Biochemist: The target is an acyl-CoA thioesterase from Roseobacteraceae.

Target sequence: MDDVFQHTIKVLFQHCDPAGIVFYPRYFEMVNQTVEEWHEVGLGHSFAQMHLERGHGVPTVSIGAEFSAPSKMGDVLTWRLHVTKLGRTSAHLHVEAHCAEELRMTATPVLVSVDMSTGRPVPWPDAMRSRITTFLQSKQL

Starting minibinder: MPSARLNDADFNADRALADLRRAVRSLNAVSEDGEIYVEVESPNPDAIARFLAGAATPDPFRIRIEFPRPDLPAD

In silico complex, binder last:
Amino acid sequence: MDDVFQHTIKVLFQHCDPAGIVFYPRYFEMVNQTVEEWHEVGLGHSFAQMHLERGHGVPTVSIGAEFSAPSKMGDVLTWRLHVTKLGRTSAHLHVEAHCAEELRMTATPVLVSVDMSTGRPVPWPDAMRSRITTFLQSKQL
Amino acid sequence: MPSARLNDADFNADRALADLRRAVRSLNAVSEDGEIYVEVESPNPDAIARFLAGAATPDPFRIRIEFPRPDLPAD
Repeated sequence: MDDVFQHTIKVLFQHCDPAGIVFYPRYFEMVNQTVEEWHEVGLGHSFAQMHLERGHGVPTVSIGAEFSAPSKMGDVLTWRLHVTKLGRTSAHLHVEAHCAEELRMTATPVLVSVDMSTGRPVPWPDAMRSRITTFLQSKQL
Repeated sequence: MPSARLNDADFNADRALADLRRAVRSLNAVSEDGEIYVEVESPNPDAIARFLAGAATPDPFRIRIEFPRPDLPAD
């Protein structure tokens, strides 16, 4: 059973400060890329389809992050994402980045499902909610 | 452990705050005009100073960011 979404991002020159280590806003951009790719590949709903065709947004309303060890240019980061809590209009995510088996970054974003035309929370569409549920952490249910 | 609870006015450089807002906005719809509240903790106070100055640090640190949006409560 695969309840974790995974992909890789290579650390490039653009991610780093002059000392060659990742500057922390770049990790948040990688978290965003991971969340966006999870929607498209894991849930089957690209952000383009959601925003442009359905007026459906998933803004982040809070995020915790821990930066455990530096990453440097050339590192390949394995990003893993799962869901820790699924509400009627919200989702709590757990996202980690490892390089070779060393933890580099952890993030805990909280998303709210929103109708973009009104700016108000809406329930997850049923088909999307069903797919999100497949990513709930099965060991702790 | 050294920590700080911060708002927009506590950042030493406008670029550091703008970078943070832009990076988190790409997760969708963080208001540019809204207040943000940041808690930052690190065993090394230099990491906190570098965070506020918009500089990278090799030292570990933890943050939590709240975007006060009472119209978007998490359930």

Where is the site?

Structural biologist: It spans a helical face around target Y24 and F28, the strand from target V61 to F67, and nearby loops. All structures and outcomes here are computed predictions, not measurements. I'll label target residues as such; the rest are the binder's.

Biochemist: What do L20->Q, P58->R and D59->S do?

Structural biologist: L20 packs against target F28, P58 against target I21 and P70, and D59 grazes target F67. The design ranks far worse than the start, with no reliable pose. Making a hydrophobic contact polar may hurt, but no substitution is isolated.

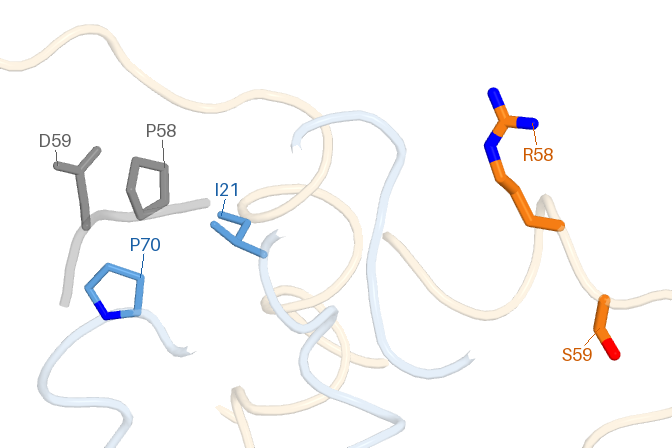
P58->R and D59->S overlaid on the earlier pose near target I21 and P70, with old side chains gray, new ones orange and target residues blue. In every panel, a dashed line is a polar contact in that particular model; the text follows the consensus of the predictions, so the two can differ.

Biochemist: And R64->D?

Structural biologist: R64, in the third strand, only brushes target I63 and G64. This design ranks better and becomes the running best. Aspartate makes the same faint contacts, so they don't explain the gain.

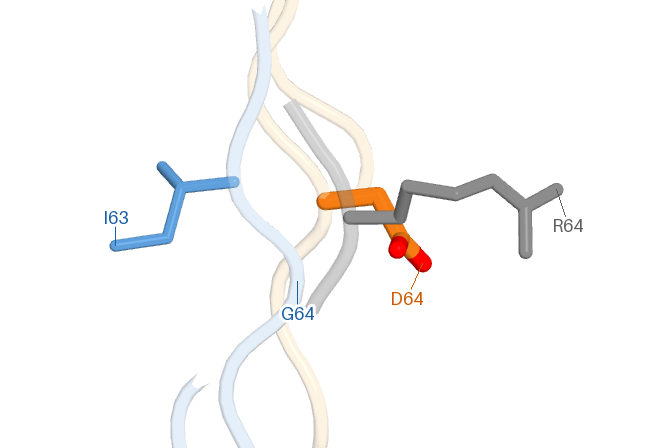
R64->D beside target I63 and G64.

Biochemist: What about I63->R, I65->V and D71->Q?

Structural biologist: Both isoleucines rest on target F28 and pair backbones with the target strand, while D71 skims target G119 and P121. Predicted binding is far worse, and no dependable pose emerges. Arginine probably suits that hydrophobic patch poorly.

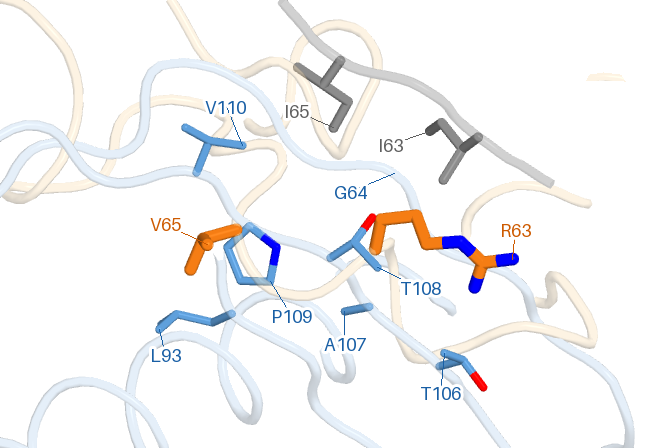
I63->R and I65->V overlaid on the earlier pose, with target G64, T108 and V110.

Biochemist: A23->E, V30->S and L72->A?

Structural biologist: A23 touches target P25 and E29, V30 target P59 and V114, and L72 target V61, V114 and P121. The design ranks far worse and cannot be placed confidently. Lost hydrophobic packing or repulsion from target E29 could be responsible.

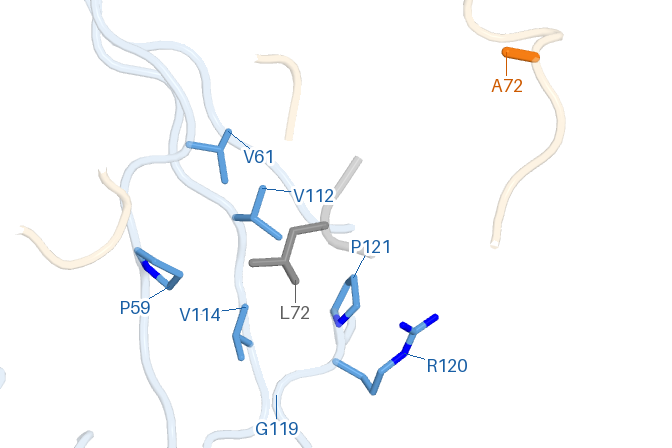
L72->A overlaid on the earlier pose near target V61, V114 and P121.

Biochemist: How do L20->Y, S26->T and L72->F fare?

Structural biologist: In the running best, L20 lies against target Y24, P25 and F28, S26 grazes target N32, and L72 sits as before. The trio is predicted to impair binding greatly, leaving the pose uncertain. Aromatic rings may be too bulky where the leucines fit.

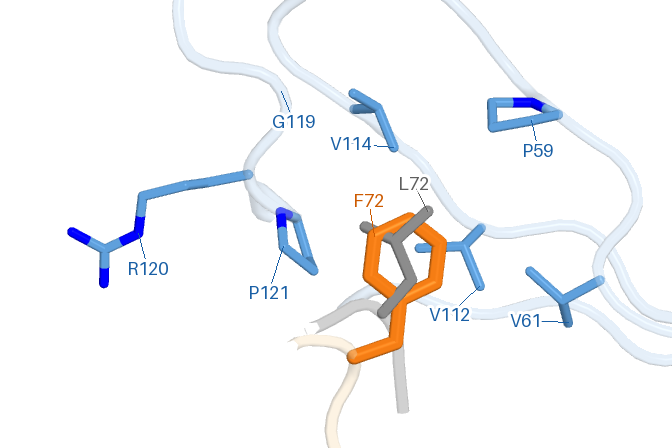
L72->F among target V61, V114 and P121.

Biochemist: Take F51->K, E66->V and P73->S.

Structural biologist: F51, in the second helix, packs against target Y24. E66 brushes target V61 and S62, and P73 target T89, V112 and P121. This ranks far worse. Lysine hardly reaches the tyrosine, serine loses contact, and D19's salt bridge to target R26 disappears. The tyrosine plausibly prefers a hydrophobic partner.

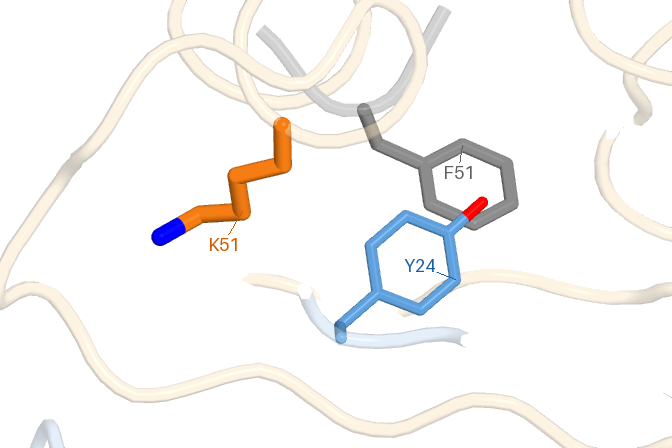
F51->K beside target Y24.

Biochemist: What does T57->I do alone?

Structural biologist: T57 is a loop residue without steady target contact. The substitution is predicted to impair binding severely, and no trustworthy pose remains. Contacts don't explain this; perhaps the loop's shape depends on threonine.

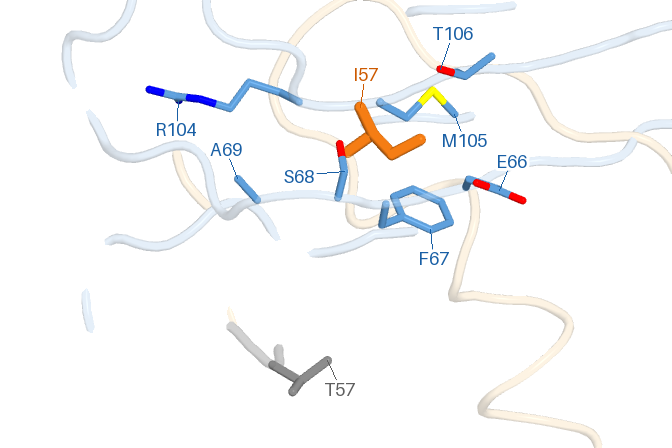
T57->I overlaid on the earlier pose near target E66, F67 and S68.

Biochemist: And N28->L, A56->K and L72->I?

Structural biologist: N28 skims target P59 and T60, A56 nestles against target D17, I21 and F23, and L72 meets target V61, V114 and P121. The result ranks far worse. K56 loses contact, I72 packs only against target V112 and P121, and R22 approaches the like-charged target R26. Lysine may be too long for alanine's niche.

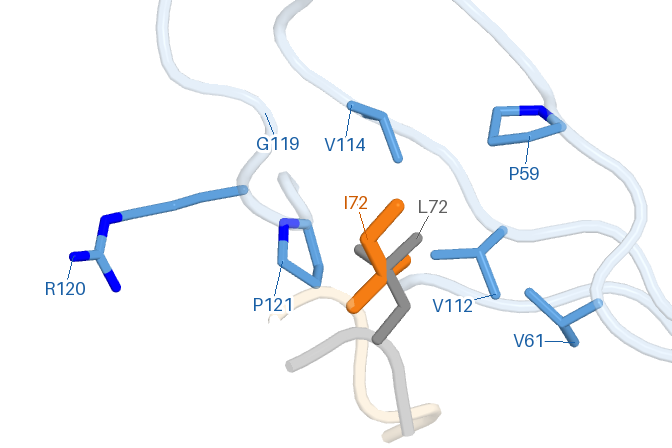
L72->I near target V61, V112, V114 and P121.

Biochemist: What happens with I63->N?

Structural biologist: I63 packs against target F28 and F67, with a backbone hydrogen bond to target A65. The design is predicted to bind far worse and has no convincing pose. Asparagine keeps the backbone groups, so the likely problem is a polar amide against aromatic rings.

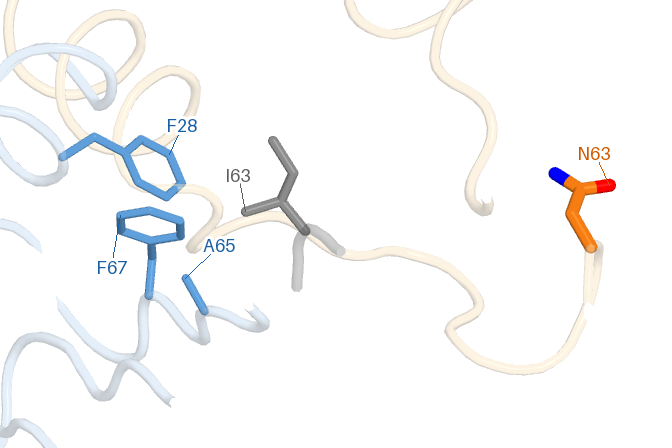
I63->N overlaid on the earlier pose near target F28, A65 and F67.

Biochemist: L20->R, L27->D and E66->Q?

Structural biologist: L20 covers target Y24, P25 and F28. L27 contacts target N32, T60 and I63, hydrogen bonding to target T60 through its backbone, and E66 grazes target V61 and S62. Again the design ranks far worse, without a settled pose. Burying charges in place of leucines is probably costly.

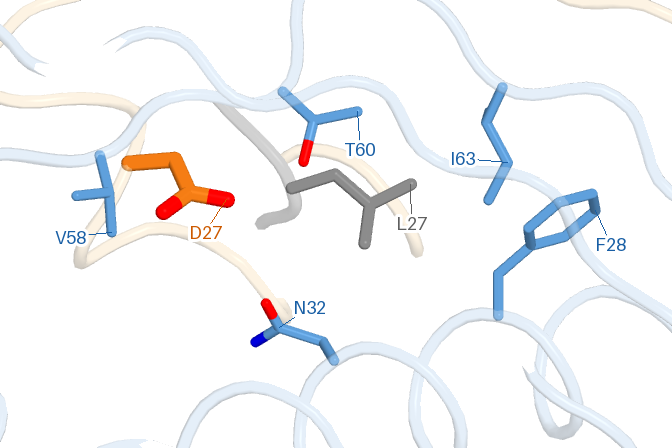
L27->D overlaid on the earlier pose near target N32, T60 and I63.

Biochemist: How about A56->S?

Structural biologist: A56 sits against target D17, I21 and F23. The design ranks about the same, so the running best stands. Serine hydrogen bonds to target D17, but lost contacts, including D19's salt bridge and L20's packing against target F28, may offset that.

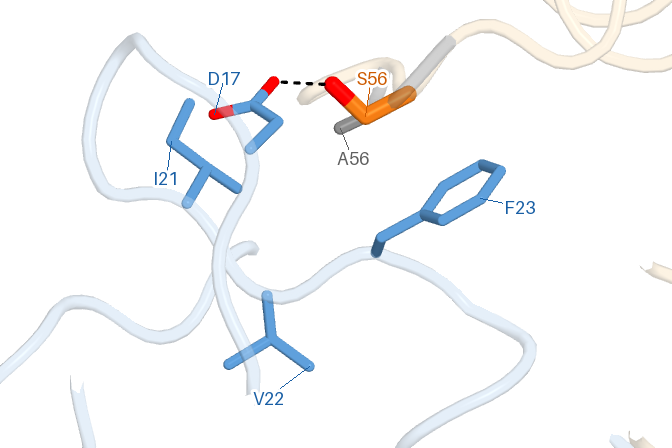
A56->S near target D17, I21 and F23.

Biochemist: And A23->K, V30->A and F51->R?

Structural biologist: A23 meets target P25 and E29, V30 target P59 and V114, and F51 target Y24. Together they are predicted to impair binding sharply. K23 lies against target F23 and P25, A30 loses contact, and R51 scarcely touches the tyrosine. Reduced hydrophobic packing is a reasonable explanation.

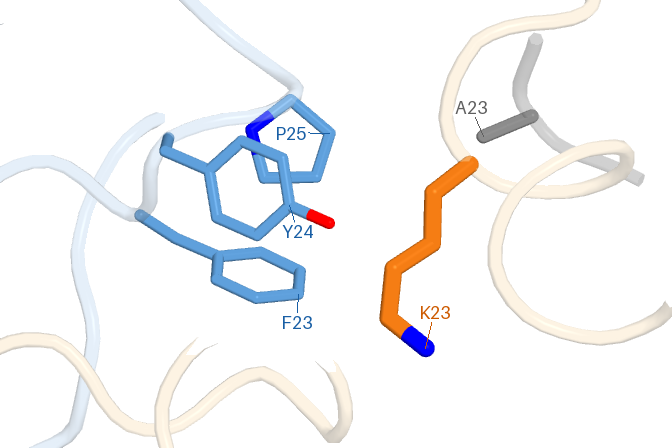
A23->K near target F23, Y24 and P25, with the old binder overlaid on the new pose.

Biochemist: What of F51->L, A56->S and A74->P?

Structural biologist: F51 rests on target Y24, A56 on target D17, I21 and F23, and A74 skims target S90, H92, V110 and V112. This design ranks better, and all three carry into the running best. Leucine keeps the tyrosine contact, serine bonds to target D17, and proline packs against target V110, perhaps stiffening its loop. Serine alone was neutral, which points to the other two or the combination.

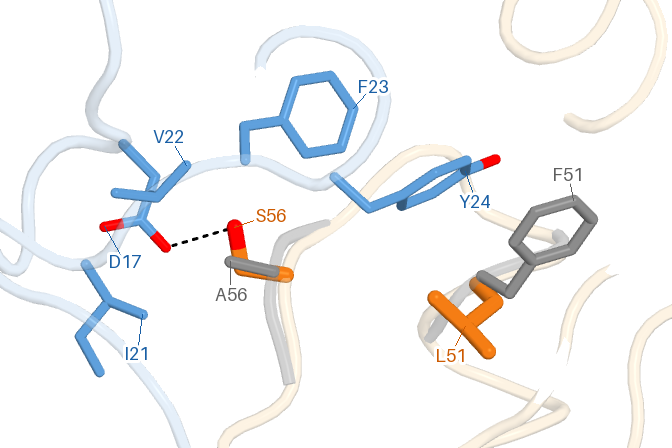
A56->S and F51->L near target D17, F23 and Y24.

Biochemist: D19->Q, R62->S and F67->M?

Structural biologist: D19 forms a salt bridge with target R26, and R62 with target E66. F67 packs against target T60 and V61, pairing backbones with the latter. The design ranks far worse, with no credible pose. Removing both charge pairs and a ring may be too much at once.

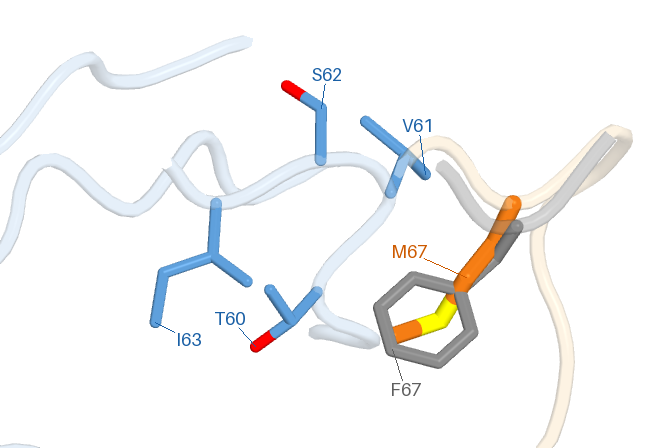
F67->M beside target T60, V61 and S62.

Biochemist: What about L6->V, V24->M and A29->M?

Structural biologist: Only V24 has a steady contact, with target F28. Predicted binding is worse. M24 keeps that contact and M29 reaches target T60, S62 and I63, but F67 loses its packing against target T60 and V61. The added bulk may displace existing contacts.

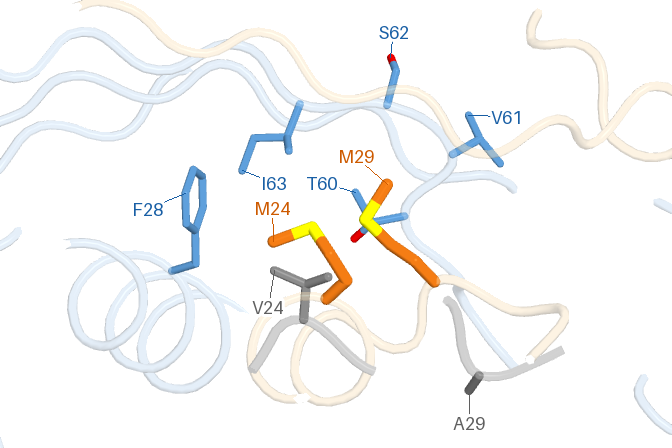
A29->M and V24->M near target F28, T60 and I63, with the old binder overlaid on the new pose.

Biochemist: And S26->G, P58->R and I63->L?

Structural biologist: S26 brushes target N32 and P58 target P70, while I63 packs against target Y24, F28 and F67. The design ranks far better and becomes the running best. G26 still grazes target N32, R58 packs against target I21, and L63 keeps isoleucine's partners, though D19's salt bridge goes. Leucine may fit the rings better, but no substitution can take sole credit. P58->R also appeared in a far worse design, so context matters.

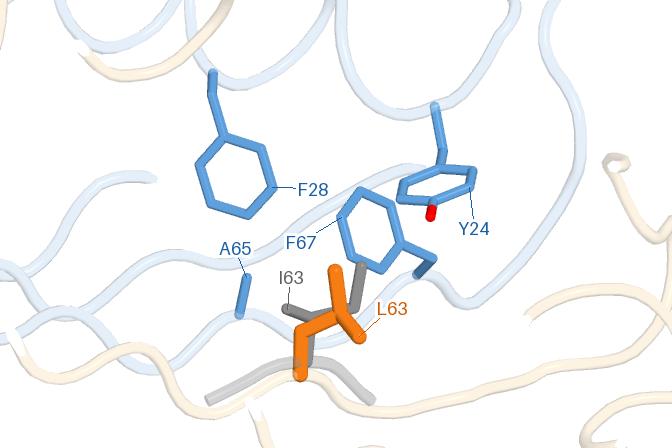
I63->L among target Y24, F28, A65 and F67.

Biochemist: Which design is best overall?

Structural biologist: That one, which ranks far better than the start and has a confidently predicted interface. It carries S26->G, F51->L, A56->S, P58->R, I63->L, R64->D and A74->P.

Final sequence: MPSARLNDADFNADRALADLRRAVRGLNAVSEDGEIYVEVESPNPDAIARLLAGASTRDPFRLDIEFPRPDLPPD

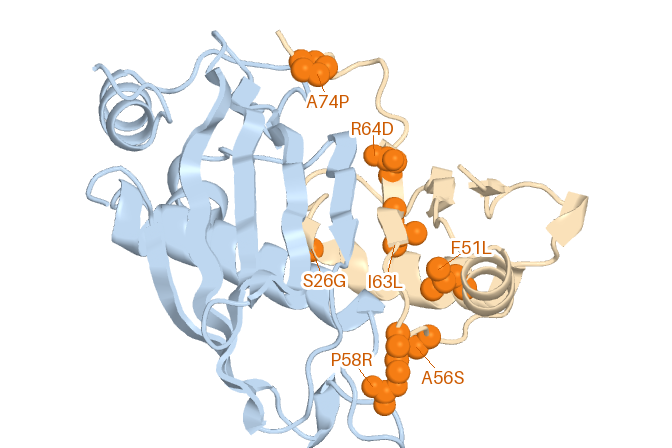
The final complex, with the target pale blue, the binder pale orange and side chains that differ from the start as orange spheres.

Biochemist: So what does this target want?

Structural biologist: The predictions favor hydrophobic side chains against target Y24, F28 and F67, supplied by L20, V24, L51, F61, L63 and I65. Binder positions 61, 63, 65 and 67 pair backbones with the target strand, and R62 adds a salt bridge to target E66. L27 holds target T60, L72 and P74 cover the valines around target V61, and D75 hydrogen bonds to target R88, T89 and S90.

They also favor a small residue at 56, aspartate over arginine at 64, and threonine over isoleucine at 57. Avoid polar or charged residues at 63 and, probably, at 20, 27 and 51, and be wary of replacing L72. Those probable preferences and the caution about L72 are less certain because they come from combined substitutions.